# Designing a minibinder against TnpV

The target was the transposon-encoded protein TnpV from *Thomasclavelia cocleata*.

Target sequence: MINKDNTNNKIQFEKIGDIYYPVFNDMQPSLGFYAKKRKEYLKKYYPHQYVQLLKDKQYKKRLFILNCYCEQLYQKRKEKILKRYTTISKTQLKNISTEIQMNTLNEYVYQTKEVIFDGKDFKISE

Starting binder sequence: MTQAEILKGWTIHKGKPRAKKLKKRGYLKEAKEINKKVNEIVAIKDPKEITKALVNFLQSIQSNPKLKKILKSIGKELEKED

Here is the predicted structure of the unmutated complex.
Amino acid sequence: MINKDNTNNKIQFEKIGDIYYPVFNDMQPSLGFYAKKRKEYLKKYYPHQYVQLLKDKQYKKRLFILNCYCEQLYQKRKEKILKRYTTISKTQLKNISTEIQMNTLNEYVYQTKEVIFDGKDFKISE
Amino acid sequence: MTQAEILKGWTIHKGKPRAKKLKKRGYLKEAKEINKKVNEIVAIKDPKEITKALVNFLQSIQSNPKLKKILKSIGKELEKED
């Protein structure tokens, strides 16, 4: 368990879903793969929706949280499938990883509805 | 297991672009050290040891004012590229 804080030399962590992420101000939050894909998708196909979301000060944080959720889901799914293998070739690993990534994109990124974190779990908005 | 893989990904995603920018700016020693630390952390199998190593790595940056300042500047540059 990582202590939360108190000195300049401590590294604080934030829990998002099941994962603790470092909070490190000198390495600013990046959007990550899924967040970048979500941003690109809305900008290209739903520009009016995208412009309205940019007015929301919380949108960048929601994109970051969406990215974290997708990364966690990708990794959990990958671990579940890979449990079936004693050995795996590089090609098999690549194909499995690509399929899981695309499924995660289709379910949570290439959608018109926003994914909202309600303090405990992720929900797709109506 | 999932925590370990997510932290390895975080380390790569934050570290490799910063090492590349450091090298481009002529900070070859610092770029080499960051790449070394990223590779070391990624090679760790024990989840608790990954967290410890990552914390130590970040603390070493925090304790180095010159490097901290340079990496903050690089972070702003990378954010504009996003």

Binding was never measured, and every structure and outcome below is a computational prediction.

## The binder's first helix and flanking contacts

The first design changed binder threonine 2 to asparagine, lysine 68 to serine and aspartate 82 to glycine. Thr2 had hydrogen-bonded to target Glu79, while Lys68 and Asp82 formed salt bridges with target Asp26 and Lys36. Predicted binding was far looser. The binder shifted and all three links disappeared, a plausible cause. The starting sequence remained the incumbent, the best design so far and the basis for the next.

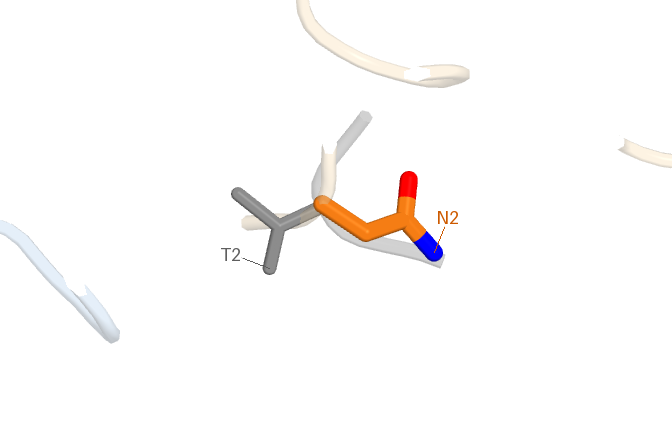
Threonine 2 to asparagine is shown with the old side chain gray and the new orange; target residues, otherwise blue, are too distant to appear. In every panel, a dashed line is a polar contact in that particular model; the description keeps to bonds found in a majority of the models.

Next came glutamine 3 to histidine, histidine 13 to leucine and arginine 18 to glutamine. Gln3 had hydrogen-bonded to the target's Tyr20 backbone, Arg18 lay against target Met27, and His13 had no steady partner. As long as it carried these mutations, the binder was expected to fall far short of the incumbent. No reliable pose emerged to explain why.

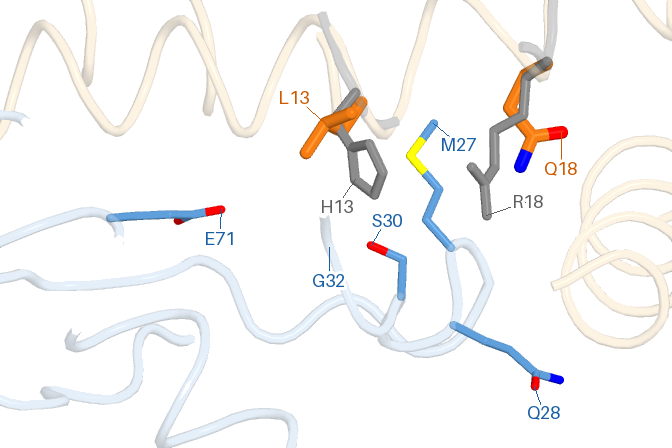
Histidine 13 to leucine and arginine 18 to glutamine appear with target Met27, Ser30 and Glu71.

Glutamine 3 to tyrosine was combined with leucine 58 to valine and glutamate 79 to serine. Leu58 had nestled among target Ile11, Pro22 and Phe24, and binder Glu79 paired with target Lys60. With these mutations, the binder likely ranked below the incumbent. In a shifted pose, the links to target Tyr20 and Lys60 were gone, and valine, perhaps too short, missed Pro22.

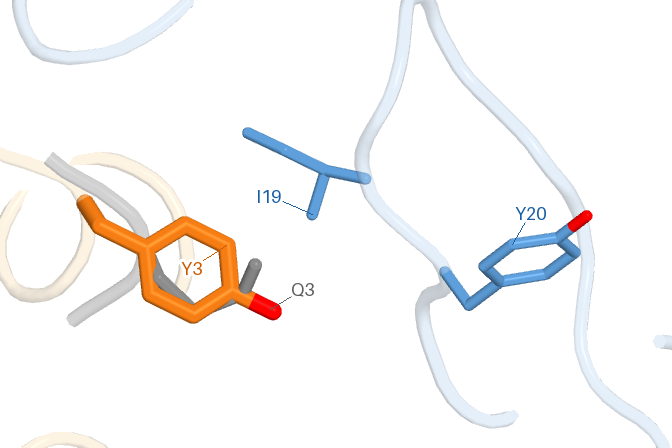
Glutamine 3 to tyrosine appears beside target Ile19 and Tyr20.

Histidine 13 to asparagine, arginine 18 to phenylalanine and leucine 58 to phenylalanine revisited the contacts with target Met27 and the Ile11, Pro22 and Phe24 patch. When modeled, they appeared to impair binding severely. The binder could not be placed confidently, leaving the cause unresolved.

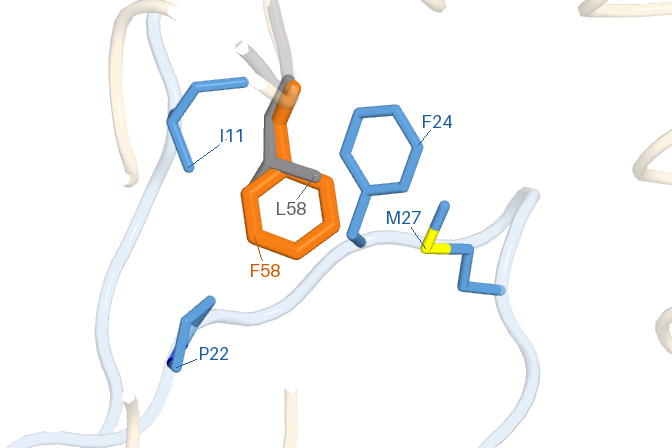
Leucine 58 to phenylalanine appears among target Ile11, Pro22 and Phe24.

## The target surface around Tyr21 and Cys68

Another design changed isoleucine 6 to methionine, tryptophan 10 to tyrosine and lysine 72 to glutamine. Ile6 had contacted target Ile19, Tyr21, Glu71 and Gln72; Trp10 met target Pro22, and Lys72 grazed target Asp26. Predicted binding moved upward, and this became the incumbent.

In a shifted pose, Met6 reached target Ile65, Cys68, Tyr69 and Phe117 while keeping Ile19. Tyr10 lay against target Tyr21, Pro22, Phe64 and Cys68 and hydrogen-bonded to the Pro22 backbone, and binder Gln72 rested on target Asp26. Flexible methionine and hydroxyl-bearing tyrosine plausibly suited this largely nonpolar surface with its accessible backbone, although neither was tested alone.

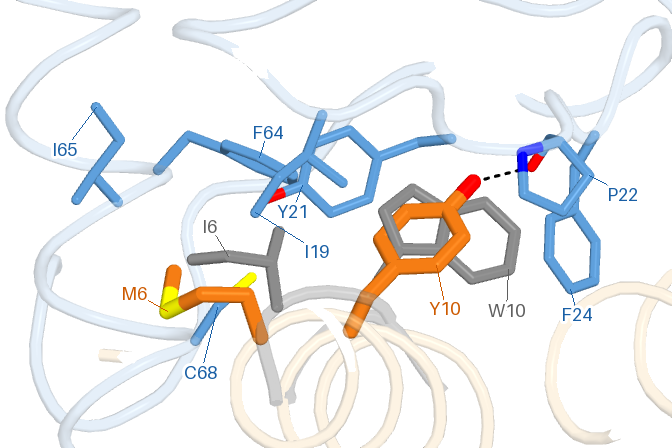
Isoleucine 6 to methionine and tryptophan 10 to tyrosine appear with target Tyr21, Pro22, Phe64 and Cys68.

Lysine 14 to arginine, lysine 76 to glutamine and leucine 78 to methionine altered residues touching target Phe24, Gln28 and, faintly, Ser30. Relative to the incumbent, predicted binding deteriorated sharply. Gln76 lost its contact, but Arg14 bonded to the target's Met27 backbone and Met78 met target Ser30, so the contacts did not readily explain the drop.

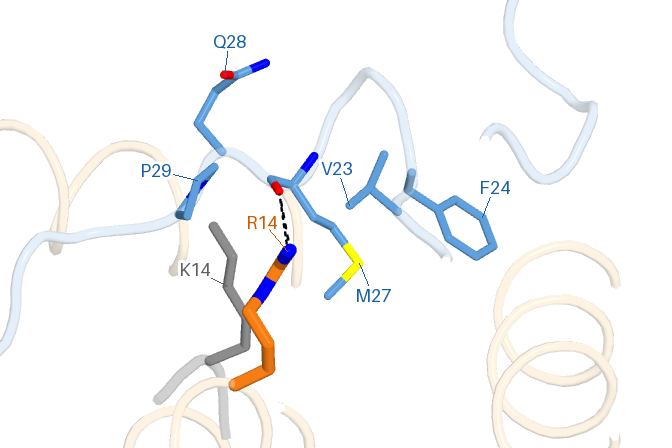
Lysine 14 to arginine appears near target Phe24 and Met27.

Methionine 6 to leucine and leucine 58 to phenylalanine, both at hydrophobic contacts, accompanied glutamate 79 to tyrosine, beside target Gln28. Binding was probably looser than the incumbent's in the model. Tyr79 added target Pro29, but Leu6 lost target Tyr69 and Phe117, and Phe58 lost target Pro22, suggesting that shape mattered beyond hydrophobicity.

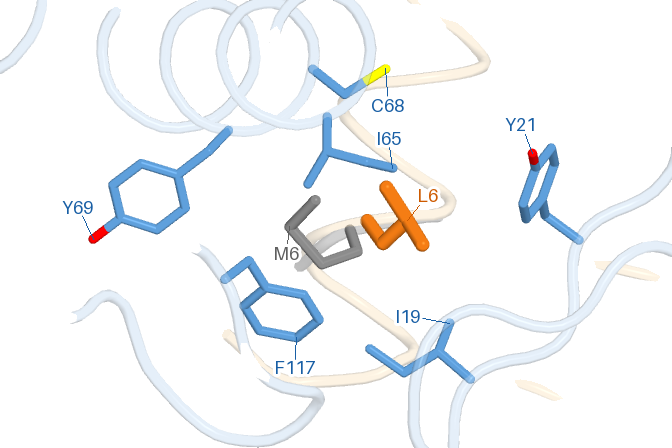
Methionine 6 to leucine appears among target Ile19, Ile65, Tyr69 and Phe117.

Methionine 6 to glutamine and leucine 78 to valine changed the nonpolar contact around target Ile65 and the faint one with Ser30. With this pair included, the binder was expected to underperform the incumbent badly. Gln6 hydrogen-bonded to target Tyr21 and the Ile65 backbone but covered less surface, and Val78 had no steady partner. Polar bonds apparently could not replace the lost packing.

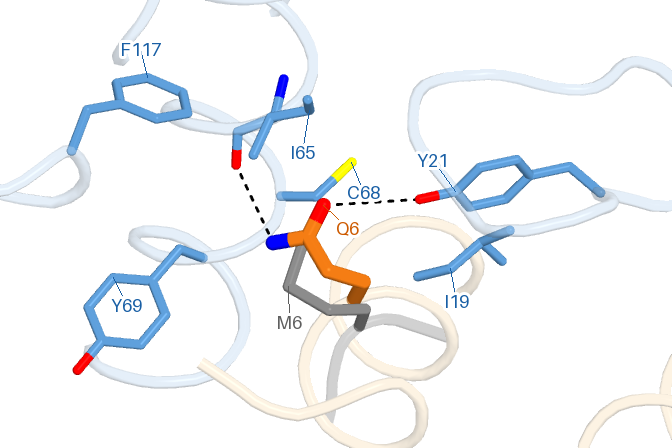
Methionine 6 to glutamine appears beside target Tyr21 and Ile65.

## The target loop from Phe24 to Leu31

Glutamine 62 to aspartate was paired with aspartate 82 to asparagine. Gln62 had brushed target Asn9, Ile11 and Asn25, while Asp82 hydrogen-bonded to target Leu31 and Lys39. The resulting binder likely ranked below the incumbent. Asp62 grazed only target Asn9, and Asn82 bonded to the target backbone at Pro29 and Leu31 but lost Lys39. Removing a negative charge near target lysines may have contributed.

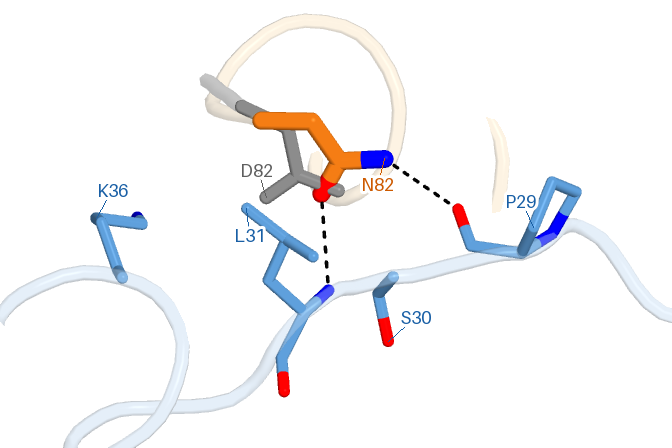
Aspartate 82 to asparagine appears with target Pro29, Leu31 and Lys36.

Leucine 7 to asparagine and glutamate 79 to glutamine followed. Leu7 had rested on target Ile19 and Tyr21, and binder Glu79 on target Gln28. In the model, the pair appeared to enhance binding, and both were kept. Asn7 only skimmed target Tyr20, but Gln79 met target Ser30, and binder Met1 and Gln3 gained hydrogen bonds to target Asp121 and Tyr20. The benefit may therefore have been partly indirect.

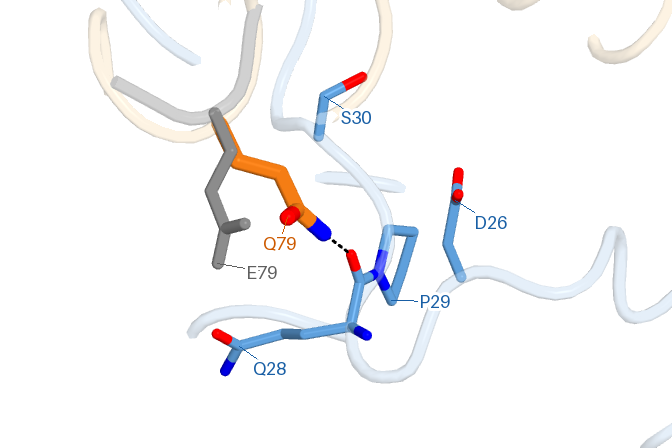
Glutamate 79 to glutamine appears near target Asp26, Gln28 and Ser30.

The next mutations were glutamate 5 to methionine, isoleucine 61 to leucine and leucine 78 to methionine. Glu5 had formed a salt bridge with target Lys76, Ile61 contacted target Phe24, and Leu78 grazed target Ser30. The predicted direction was steeply downward. No dependable pose resulted, though methionine could not have preserved the salt bridge.

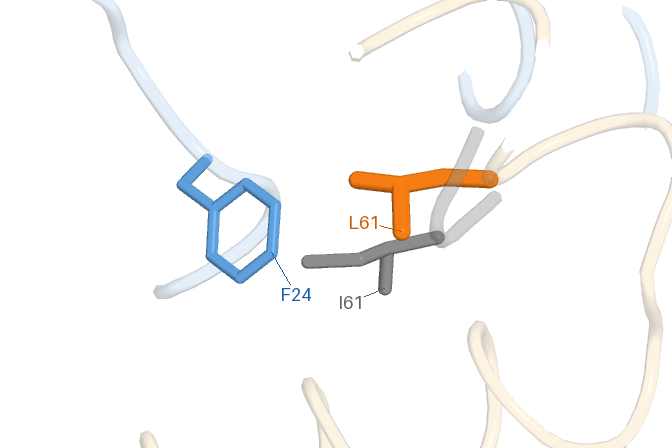
Isoleucine 61 to leucine appears beside target Phe24.

Lysine 68 to tyrosine changed a single fourth-helix residue that by then lacked a steady partner. Relative to the incumbent, predicted binding improved, and the mutation was retained. Tyr68 lay against target Phe24 and Asn25, and the binder backbone at positions 68 and 72 hydrogen-bonded to Asn25. The ring probably offered this loop a broader, firmer surface than lysine had.

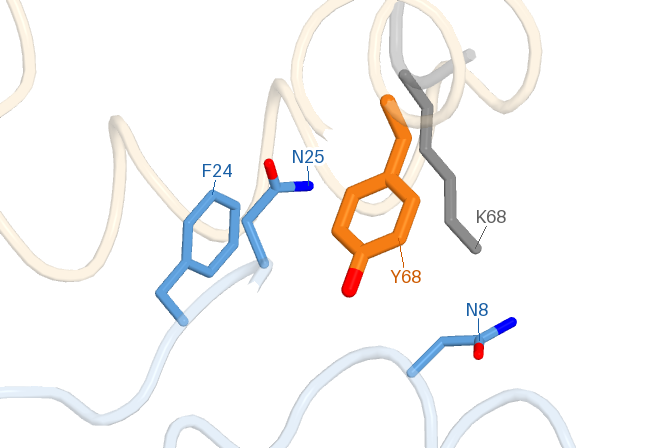
Lysine 68 to tyrosine appears with target Phe24 and Asn25.

## The target's helical face and neighboring loop

Isoleucine 12 to valine came with leucine 78 to histidine and glutamate 81 to leucine. Ile12 had leaned on target Glu71 and Gln75; the others lightly touched target Ser30 and Lys36. Modeled binding was far looser than the incumbent's. The binder docked differently, with His78 on target Phe13 and neither Val12 nor Leu81 engaged, suggesting that the earlier arrangement had been destabilized.

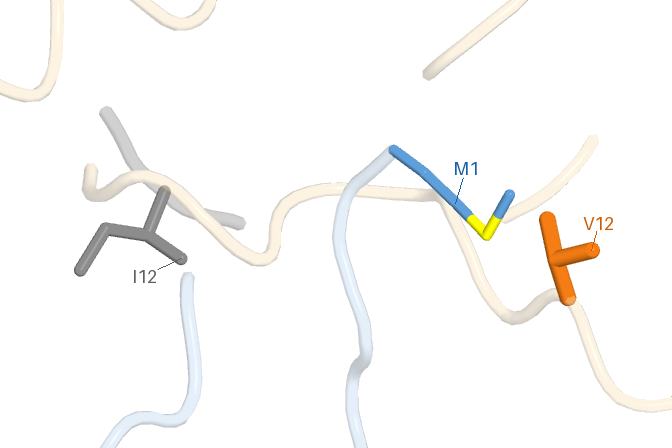
Isoleucine 12 to valine appears with target Met1.

Arginine 18 to histidine, valine 42 to asparagine and leucine 58 to phenylalanine affected, respectively, a salt bridge to target Asp26, contact with target Gln75 and the patch around target Pro22. While it carried these, the binder was expected to trail the incumbent by far. Without a trustworthy pose, no single mutation could be blamed.

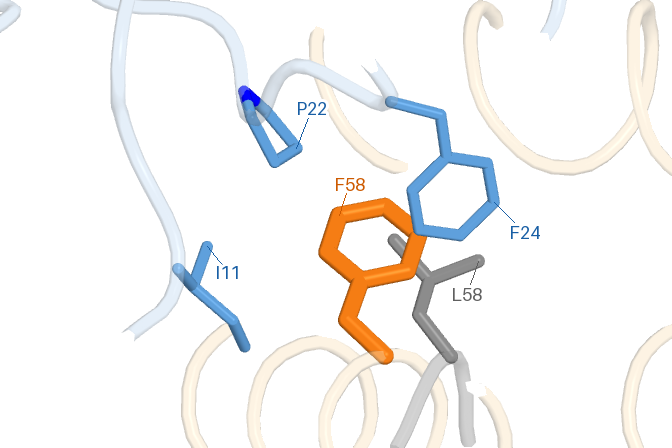
Leucine 58 to phenylalanine appears against target Ile11, Pro22 and Phe24.

Histidine 13 to glycine, lysine 14 to glutamine and isoleucine 50 to valine were made together. His13 had engaged target Ser30, Leu31, Phe64, Asn67 and Cys68; Lys14 bonded to target Phe24 and Asp26; Ile50 had no steady contact. With these mutations, the binder likely ranked above the incumbent, which it replaced.

Gly13 made only glancing contacts and Val50 remained uninvolved, but Gln14 met target Pro29, and both Gln14 and Arg18 hydrogen-bonded to target Ser30. Removing the histidine ring may have let the loop settle against these polar side chains, offsetting Tyr10's lost hydrogen bond to target Pro22.

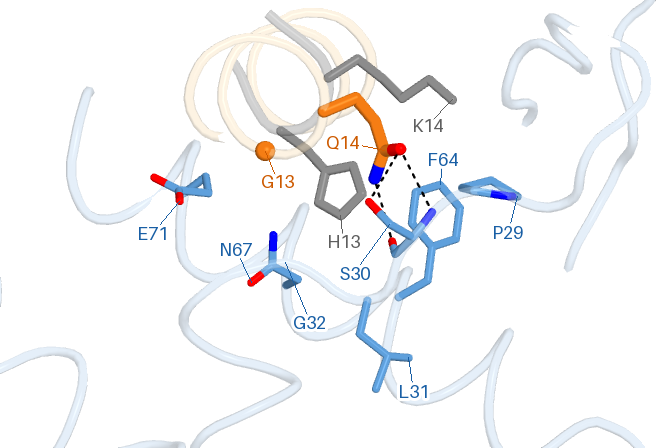
Histidine 13 to glycine and lysine 14 to glutamine appear with target Pro29, Ser30 and Asn67.

Glutamate 5 to aspartate, leucine 54 to tryptophan and lysine 76 to arginine changed residues contacting target Lys76, Pro22 and Met27, respectively. Modeled binding appeared essentially unaffected, and the incumbent stayed. Asp5 preserved the salt bridge and Trp54 added target Phe13, while Arg76 left target Met27, so gains and losses may have canceled.

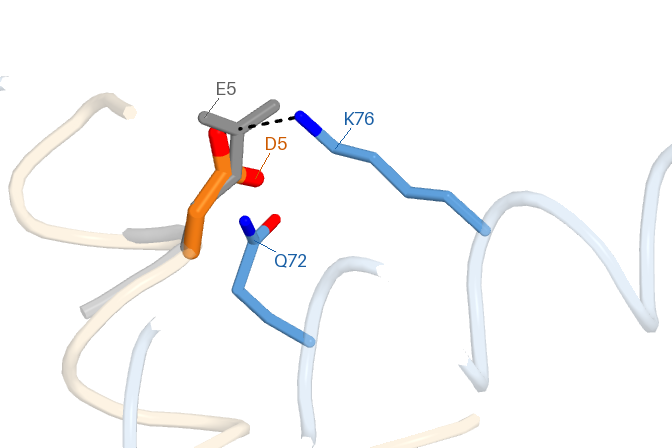
Glutamate 5 to aspartate appears beside target Gln72 and Lys76.

Valine 42 to alanine shortened a second-helix residue resting on target Gln75. Predicted binding showed no clear movement, and valine was kept. Alanine maintained the contact, suggesting that the extra bulk was dispensable.

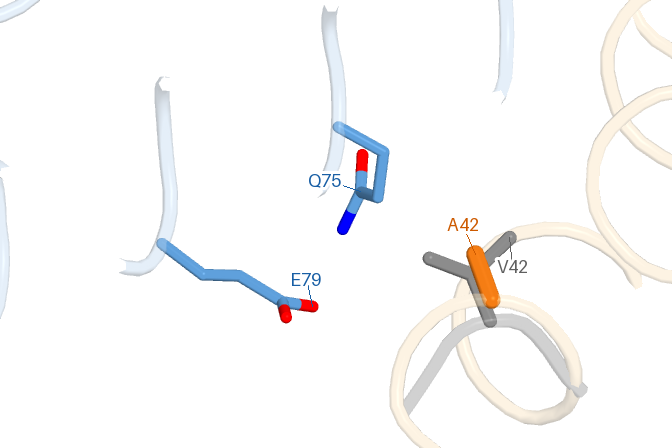
Valine 42 to alanine appears with target Gln75 and Glu79.

Glutamine 72 to alanine trimmed a binder residue that only brushed target Asn25 and Met27. Predicted binding persisted about unchanged, and the incumbent stood. Alanine made the same faint contacts, so the amide had probably contributed little.

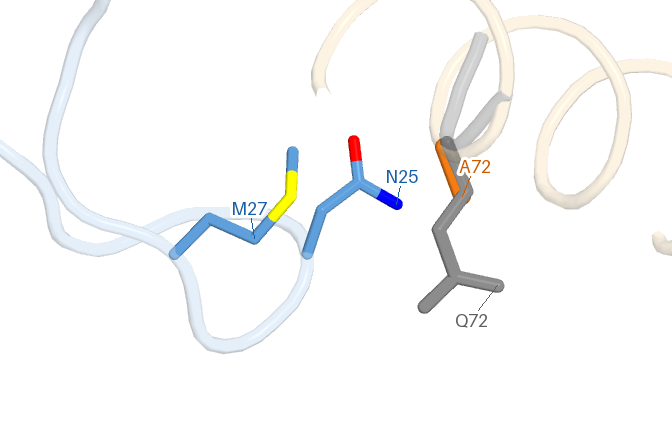
Glutamine 72 to alanine appears near target Asn25 and Met27.

Glycine 9 to phenylalanine and glycine 13 to alanine enlarged two first-helix residues. Gly9 had skimmed target Cys68, Glu71 and Gln72, and Gly13 target Gly32, Asn67 and Glu71. Binding was predicted to be looser, and neither was kept. Phe9 pressed on the same neighbors and Ala13 engaged target Pro29, Ser30 and Phe64, but binder Met1 lost its bond to target Asp121 and Glu5 its packing. The added bulk may have displaced the start of the helix.

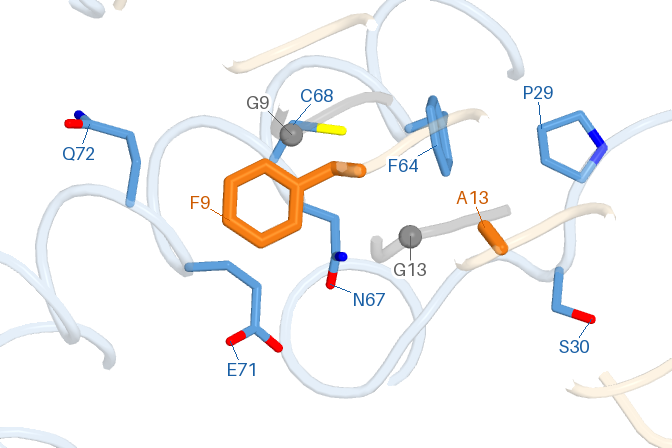
Glycine 9 to phenylalanine and glycine 13 to alanine appear with target Pro29, Phe64, Cys68 and Gln72.

## The interface as a whole

The best design combined Met6, Asn7, Tyr10, Gly13, Gln14, Val50, Tyr68, Gln72 and Gln79. Its interface was confidently modeled, and its predicted binding far exceeded that of the start.

Final binder sequence: MTQAEMNKGYTIGQGKPRAKKLKKRGYLKEAKEINKKVNEIVAIKDPKEVTKALVNFLQSIQSNPKLYKILQSIGKELQKED

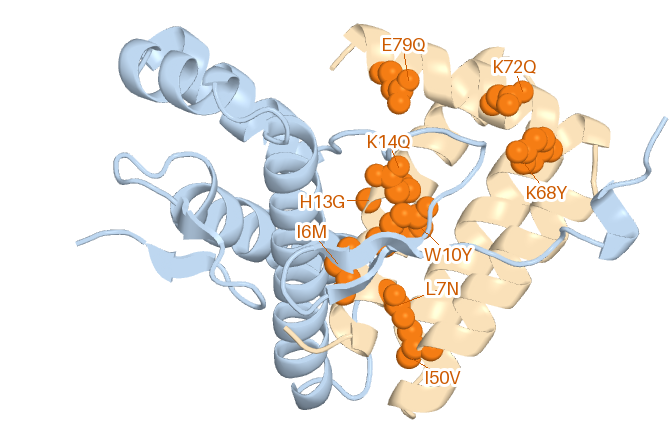
The final complex shows the target in pale blue, the binder in pale orange and the mutated side chains as orange spheres.

The predictions favored a binder covering two largely hydrophobic surfaces. One, around target Ile19, Phe64, Ile65 and Cys68, took flexible methionine at binder position 6 and tyrosine at 10. The other, formed by target Ile11, Pro22 and Phe24, took aliphatic Leu58 and Ile61, extended by Tyr68, the only substitution to give a predicted gain alone. The target loop from Met27 to Leu31 suited hydrogen-bonding side chains at binder positions 14, 18, 79 and 82, while target Lys76 paired with either acidic residue at position 5. Binder positions 42 and 72 tolerated alanine.

The predictions disfavored designs that put leucine or glutamine at binder position 6, resized Leu58, added bulk at 9 and 13 together, or replaced Leu78 or Asp82. Because those mutations always came in combination, each remained a caution rather than an isolated effect.